How does a nanobody hold on to a surface made mostly of loops, where greasy side chains sit close to charged ones? This site offers leucines and aromatic rings, but also arginines, lysines and an aspartate, so a binder has to cover the nonpolar patches while accommodating the charges beside them. Our target is a VVA0879 family protein from Actinomycetes. Every structure and outcome here reflects how a computer model sees the interface, and none comes from a laboratory measurement.

Here is the target: MTATTEPRTLTQAELIVEATDRFGADPLKWAFLCPSCGDIATGQDFREALAANPRKHRSGADLTASDIVGQECIGRTLGALLKGQGKYAGRGCDWAAYGLFAGPWTITLPEGRTMHAFPLAPAA

And here is the starting nanobody: QVQLQESGGGLVQAGGSLRLSCAASGNTSNIHAMGWYRQAPGKEREFVAGISYRGPRYADSVKGRFTISRDNAKNTVYLQMNSLKPEDTAVYYCAAEEVDLVDLYWGQGTQVTVSS

Numbering is sequential along each chain, with no antibody scheme. Each mutant is built on, and compared with, the best design so far, which we call the working design.

We begin with Gly35 to Glu, at the end of the binder's CDR1, where the glycine just grazes the target's Leu100. This mutant is predicted to bind far worse. It has no reliable pose to inspect, but a long, charged side chain is probably hard to fit beside that leucine.

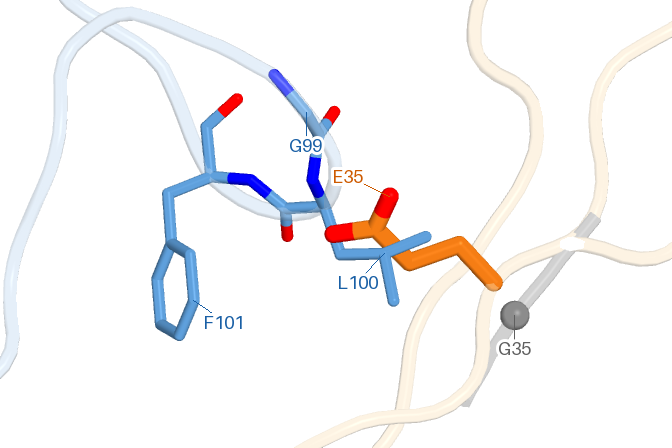
Gly35 to Glu, laid onto the earlier design's pose near target Gly99, Leu100 and Phe101, with the old side chain gray, the new one orange and target residues blue. Dashes in these pictures mark polar contacts in a single prediction; the description keeps to bonds found in a majority of the models.

Next comes a pair, Ser52 to Asn in CDR2 and Val99 to Ile in CDR3. The serine lightly brushes the target's Asp94 and Phe101, while the valine rests on its Leu81. Together they are predicted to bind worse, and the placement of the nanobody becomes uncertain. Both mutations add a little bulk, but we cannot tell which is responsible.

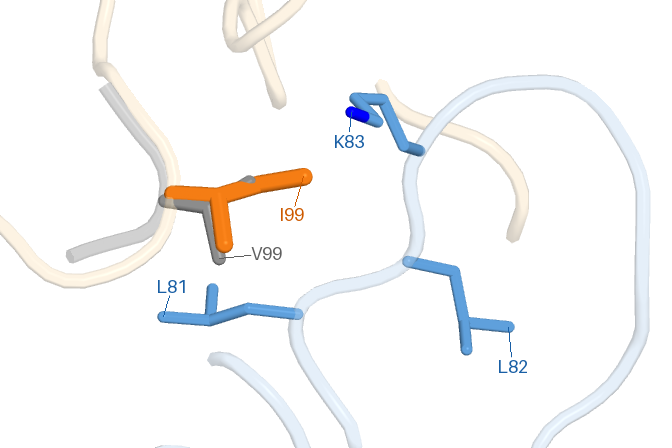
Val99 to Ile, with target Leu81, Leu82 and Lys83.

Back in CDR1, we take Ala33 to Arg. The alanine makes only glancing contact with the target's Leu100. Predicted binding is far worse, with no dependable pose. Arginine likely brings too much length, and a charge as well, to this nonpolar spot.

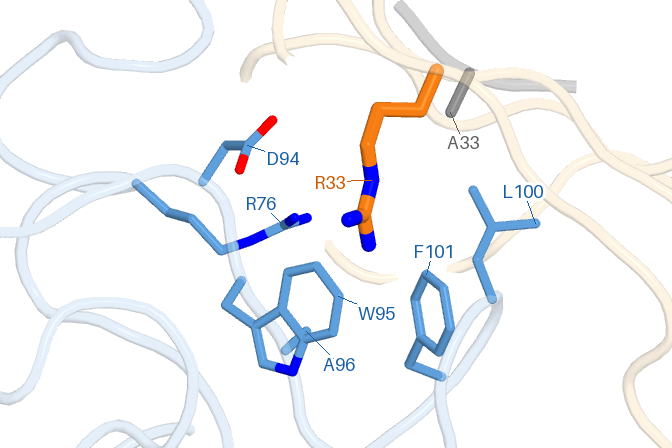
Ala33 to Arg, with target Arg76, Asp94, Trp95, Leu100 and Phe101.

Now consider Arg54 to Glu in CDR2. This arginine hydrogen-bonds to the target's Ser36 and lies against its Asp94, forming a salt bridge. The mutant is predicted to bind worse. The glutamate packs against the target's Cys93 and Asp94, which puts two negative charges close together. Losing arginine's particular bonds plausibly accounts for the decline, and repulsion may add to it.

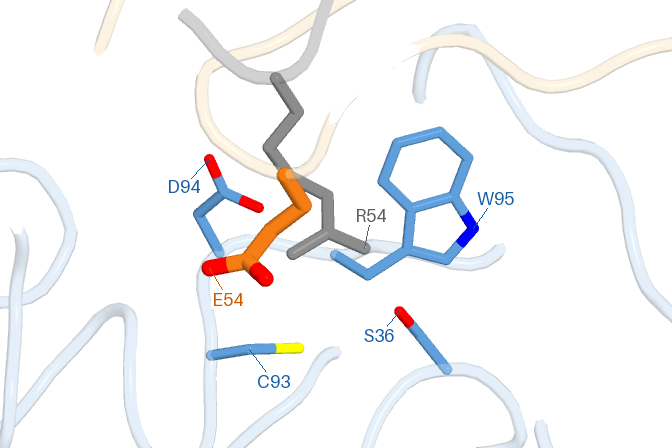
Arg54 to Glu, with target Ser36, Cys93, Asp94 and Trp95.

What about Ala33 to Leu, replacing the same methyl group at the edge of the target's Leu100? The model expects worse binding, although the drop is smaller than with arginine. Again it cannot settle on a pose. Since a nonpolar replacement also loses ground, the simplest reading is that this position has little spare room.

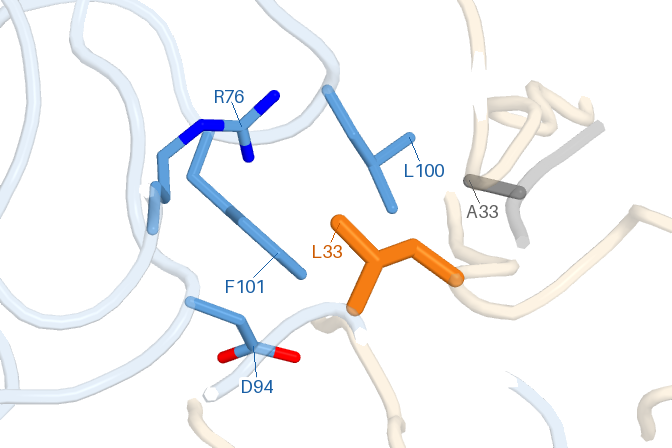
Ala33 to Leu, with target Arg76, Asp94, Leu100 and Phe101.

We move to Tyr53 to Arg in CDR2, where the tyrosine leans on the target's Asp94. This one is predicted to bind better, so Arg53 enters the working design. The arginine only skims the target's Leu82, Gly84 and Gly86, and such light contacts do not explain the gain. Perhaps a flexible, positive side chain suits the neighborhood of the aspartate better than a ring does.

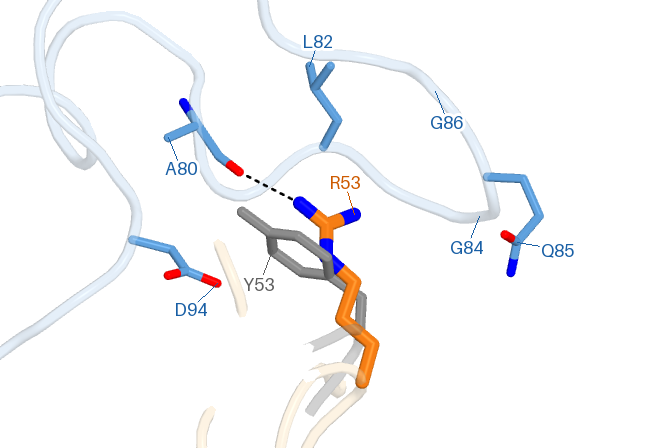
Tyr53 to Arg, with target Ala80, Leu82, Gly84, Gln85, Gly86 and Asp94.

On that background we try His32 to Tyr. This CDR1 histidine nestles against the target's Leu81 and Phe101. The prediction is for far worse binding, and no trustworthy pose emerges. Tyrosine is aromatic too, but its longer ring and hydroxyl may not reproduce the histidine's fit.

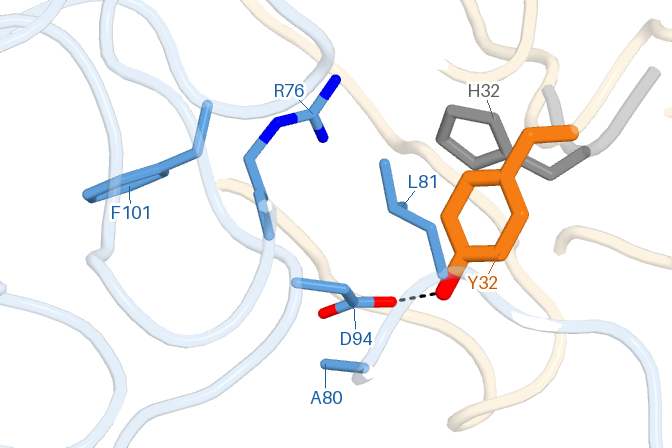
His32 to Tyr, with target Arg76, Ala80, Leu81, Asp94 and Phe101.

Then comes Arg54 to Lys. In the working design, the arginine still bonds to the target's Ser36 and Asp94, and also touches its Trp95. With lysine, the nanobody is predicted to bind far worse and has no well-defined placement. Positive charge alone thus seems insufficient. Taken with the glutamate result, this suggests a need for arginine's flat guanidinium group, which can donate hydrogen bonds to two partners at once.

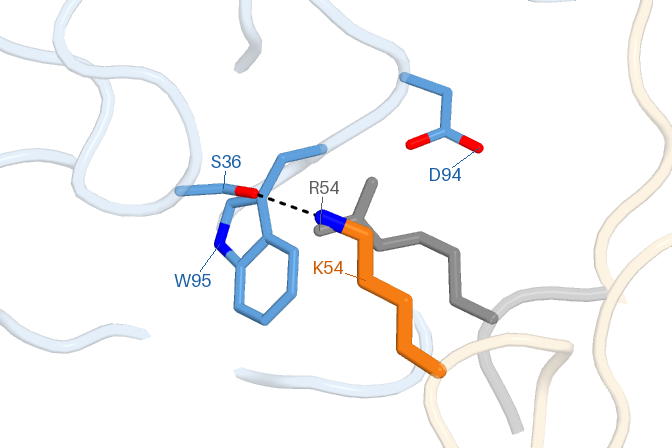
Arg54 to Lys, with target Ser36, Asp94 and Trp95.

The next mutant combines Asn30 to Gly in CDR1 with Val102 to Thr in CDR3. The asparagine scarcely reaches the target's Lys83, whereas the valine sits against its Leu63 and Tyr98. Computed binding is far worse, and the pose is unresolved. Threonine may put a hydroxyl into a greasy contact, or glycine may loosen CDR1; the pair does not separate these possibilities.

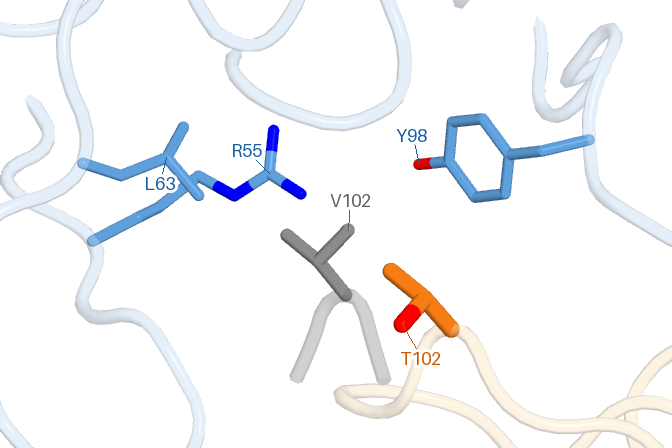
Val102 to Thr, with target Arg55, Leu63 and Tyr98.

Staying in CDR3, we change Asp103 to Tyr. The aspartate lies along the target's Arg58 and hydrogen-bonds to it through the binder's backbone. This mutant, too, is predicted to bind far worse. Without a credible pose we can only infer why: a bulky ring may disturb the loop, and the arginine loses a negatively charged neighbor.

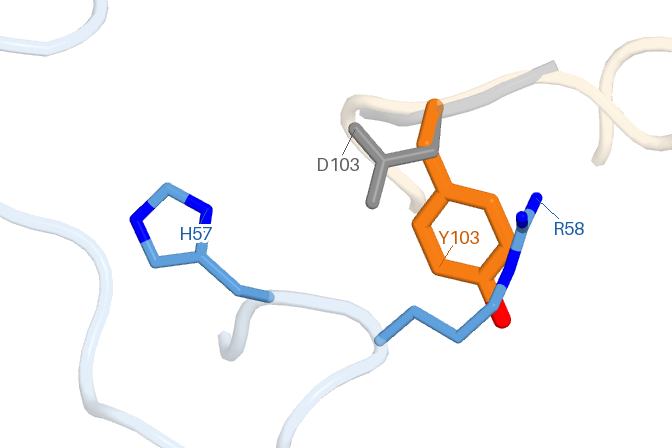
Asp103 to Tyr, laid onto the earlier design's pose beside target His57 and Arg58.

We return to the histidine that contacts the target's Leu81 and Phe101, with His32 to Val. Far worse binding is predicted, and the model finds no convincing arrangement. Valine is nonpolar like those partners, but it is short and branched where histidine is flat.

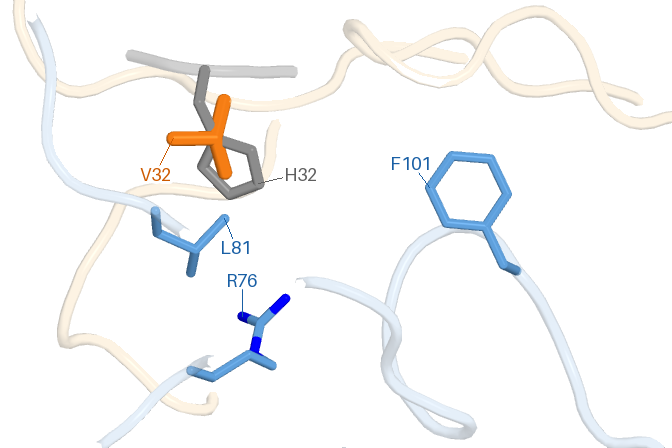
His32 to Val, with target Arg76, Leu81 and Phe101.

His32 to Ile offers the same two target residues a side chain one carbon larger than valine. It is likewise expected to bind far worse, with an uncertain pose. Neither a bigger ring nor a branched hydrocarbon stands in for histidine, so its compact shape, its polar nitrogens or both probably matter.

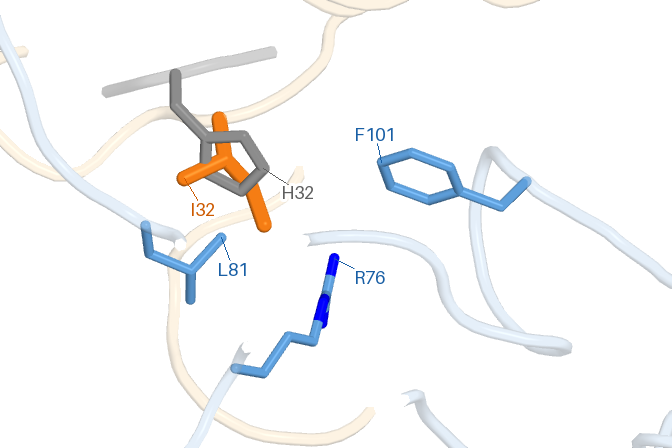
His32 to Ile, with target Arg76, Leu81 and Phe101.

Now take Leu101 to Ser in CDR3, where the leucine covers the target's His57 and Arg58. The result is far worse predicted binding and no firm pose. Even polar residues like these have flat faces and carbon atoms to pack against, and serine is probably too small to cover them.

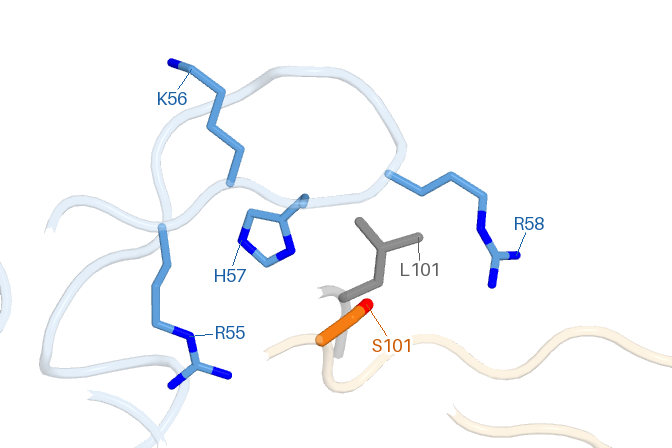
Leu101 to Ser, laid onto the earlier design's pose near target Arg55, Lys56, His57 and Arg58.

Another pair follows, Ser52 to Trp and Leu101 to Tyr. The serine is just within reach of the target's Phe101, and the leucine lies on its His57 and Arg58. This mutant is predicted to bind better, and both mutations are carried forward. The tryptophan packs against the target's Trp95 and Phe101 and hydrogen-bonds to its Asp94, pairing a broad ring with a useful NH group. The tyrosine keeps the leucine's contacts and adds the target's Lys56, as befits a ring among positive side chains. Either mutation, or both, could supply the gain.

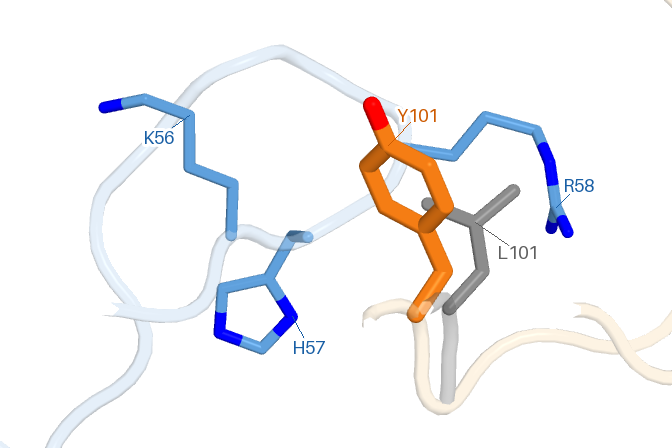
Leu101 to Tyr, with target Lys56, His57 and Arg58.

Next door in CDR3 we make Asp100 to Gly. The aspartate has only faint contact with the target's Arg55 and Lys56. The model predicts better binding, and Gly100 joins the working design. The glycine's backbone hydrogen-bonds to the target's Arg55, and elsewhere the binder's Ala33 now packs against the target's Phe101. Glycine's flexibility may let the loop settle closer, which would be worth more than a loosely engaged charge.

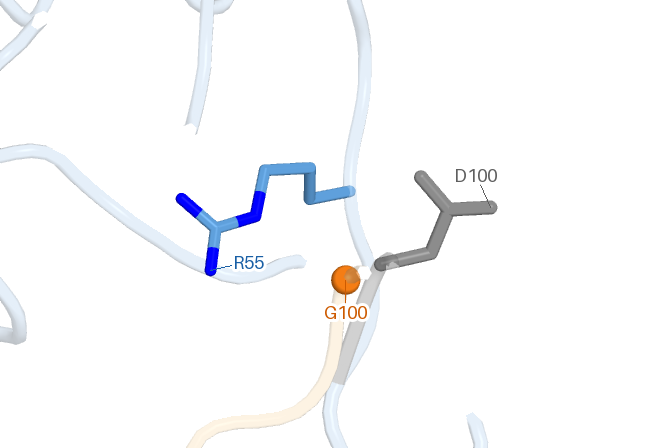
Asp100 to Gly, with target Arg55.

Then we have Val102 to Met, replacing the valine that meets the target's Leu63 and Tyr98. Predicted binding is better, so the methionine stays. It keeps the contact with the target's Tyr98 and trades Leu63 for Ile68, on a helix. Meanwhile the binder's Asp103 gives up its backbone hydrogen bond to the target's Arg58, but packs against that arginine and forms a salt bridge. The long, pliable methionine likely fits this nonpolar patch well, and the neighboring adjustment may also help.

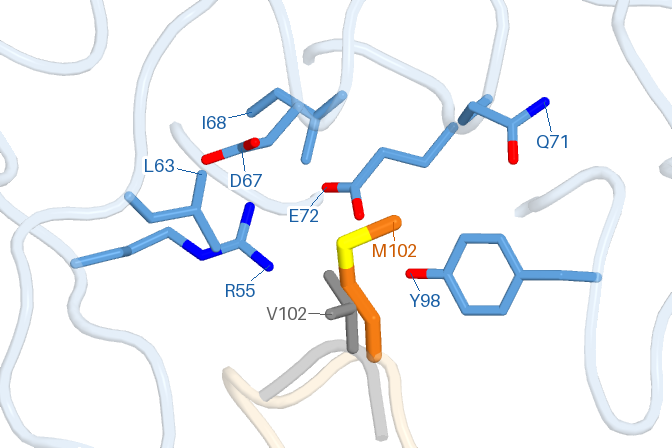
Val102 to Met, with target Arg55, Leu63, Asp67, Ile68, Gln71, Glu72 and Tyr98.

That mutant is the best design overall, carrying Ser52 to Trp, Tyr53 to Arg, Asp100 to Gly, Leu101 to Tyr and Val102 to Met. It is predicted to bind far better than the starting nanobody, and the model is confident about its interface.

Here is its sequence: QVQLQESGGGLVQAGGSLRLSCAASGNTSNIHAMGWYRQAPGKEREFVAGIWRRGPRYADSVKGRFTISRDNAKNTVYLQMNSLKPEDTAVYYCAAEEVGYMDLYWGQGTQVTVSS

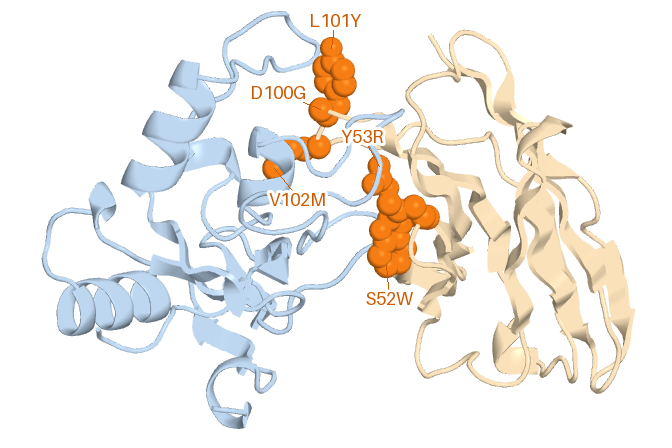
The whole final complex, with the target pale blue, the binder pale orange and the side chains that differ from the start as orange spheres.

So what does this target want? Around its Leu81, Leu100 and Phe101, the predictions favor a binder with histidine at 32 and small residues at 33 and 35, alongside the untested framework contacts of Tyr37 and Phe47. Near the target's Asp94 and Trp95, they favor the binder's Arg54 and, as part of a pair, Trp52. They also prefer Arg53, which in the final model hydrogen-bonds to the backbone of the target's Ala80.

For the target's basic loop from Arg55 to Arg58, the predictions favor a CDR3 with glycine at 100, a large side chain such as tyrosine at 101 and aspartate at 103. Methionine at binder position 102 suits the target's Ile68 and Tyr98. On the binder, they argue against crowding positions 33 and 35, shrinking 101 to serine, putting a bulky ring at 103, or exchanging His32 or Arg54, even for something chemically similar.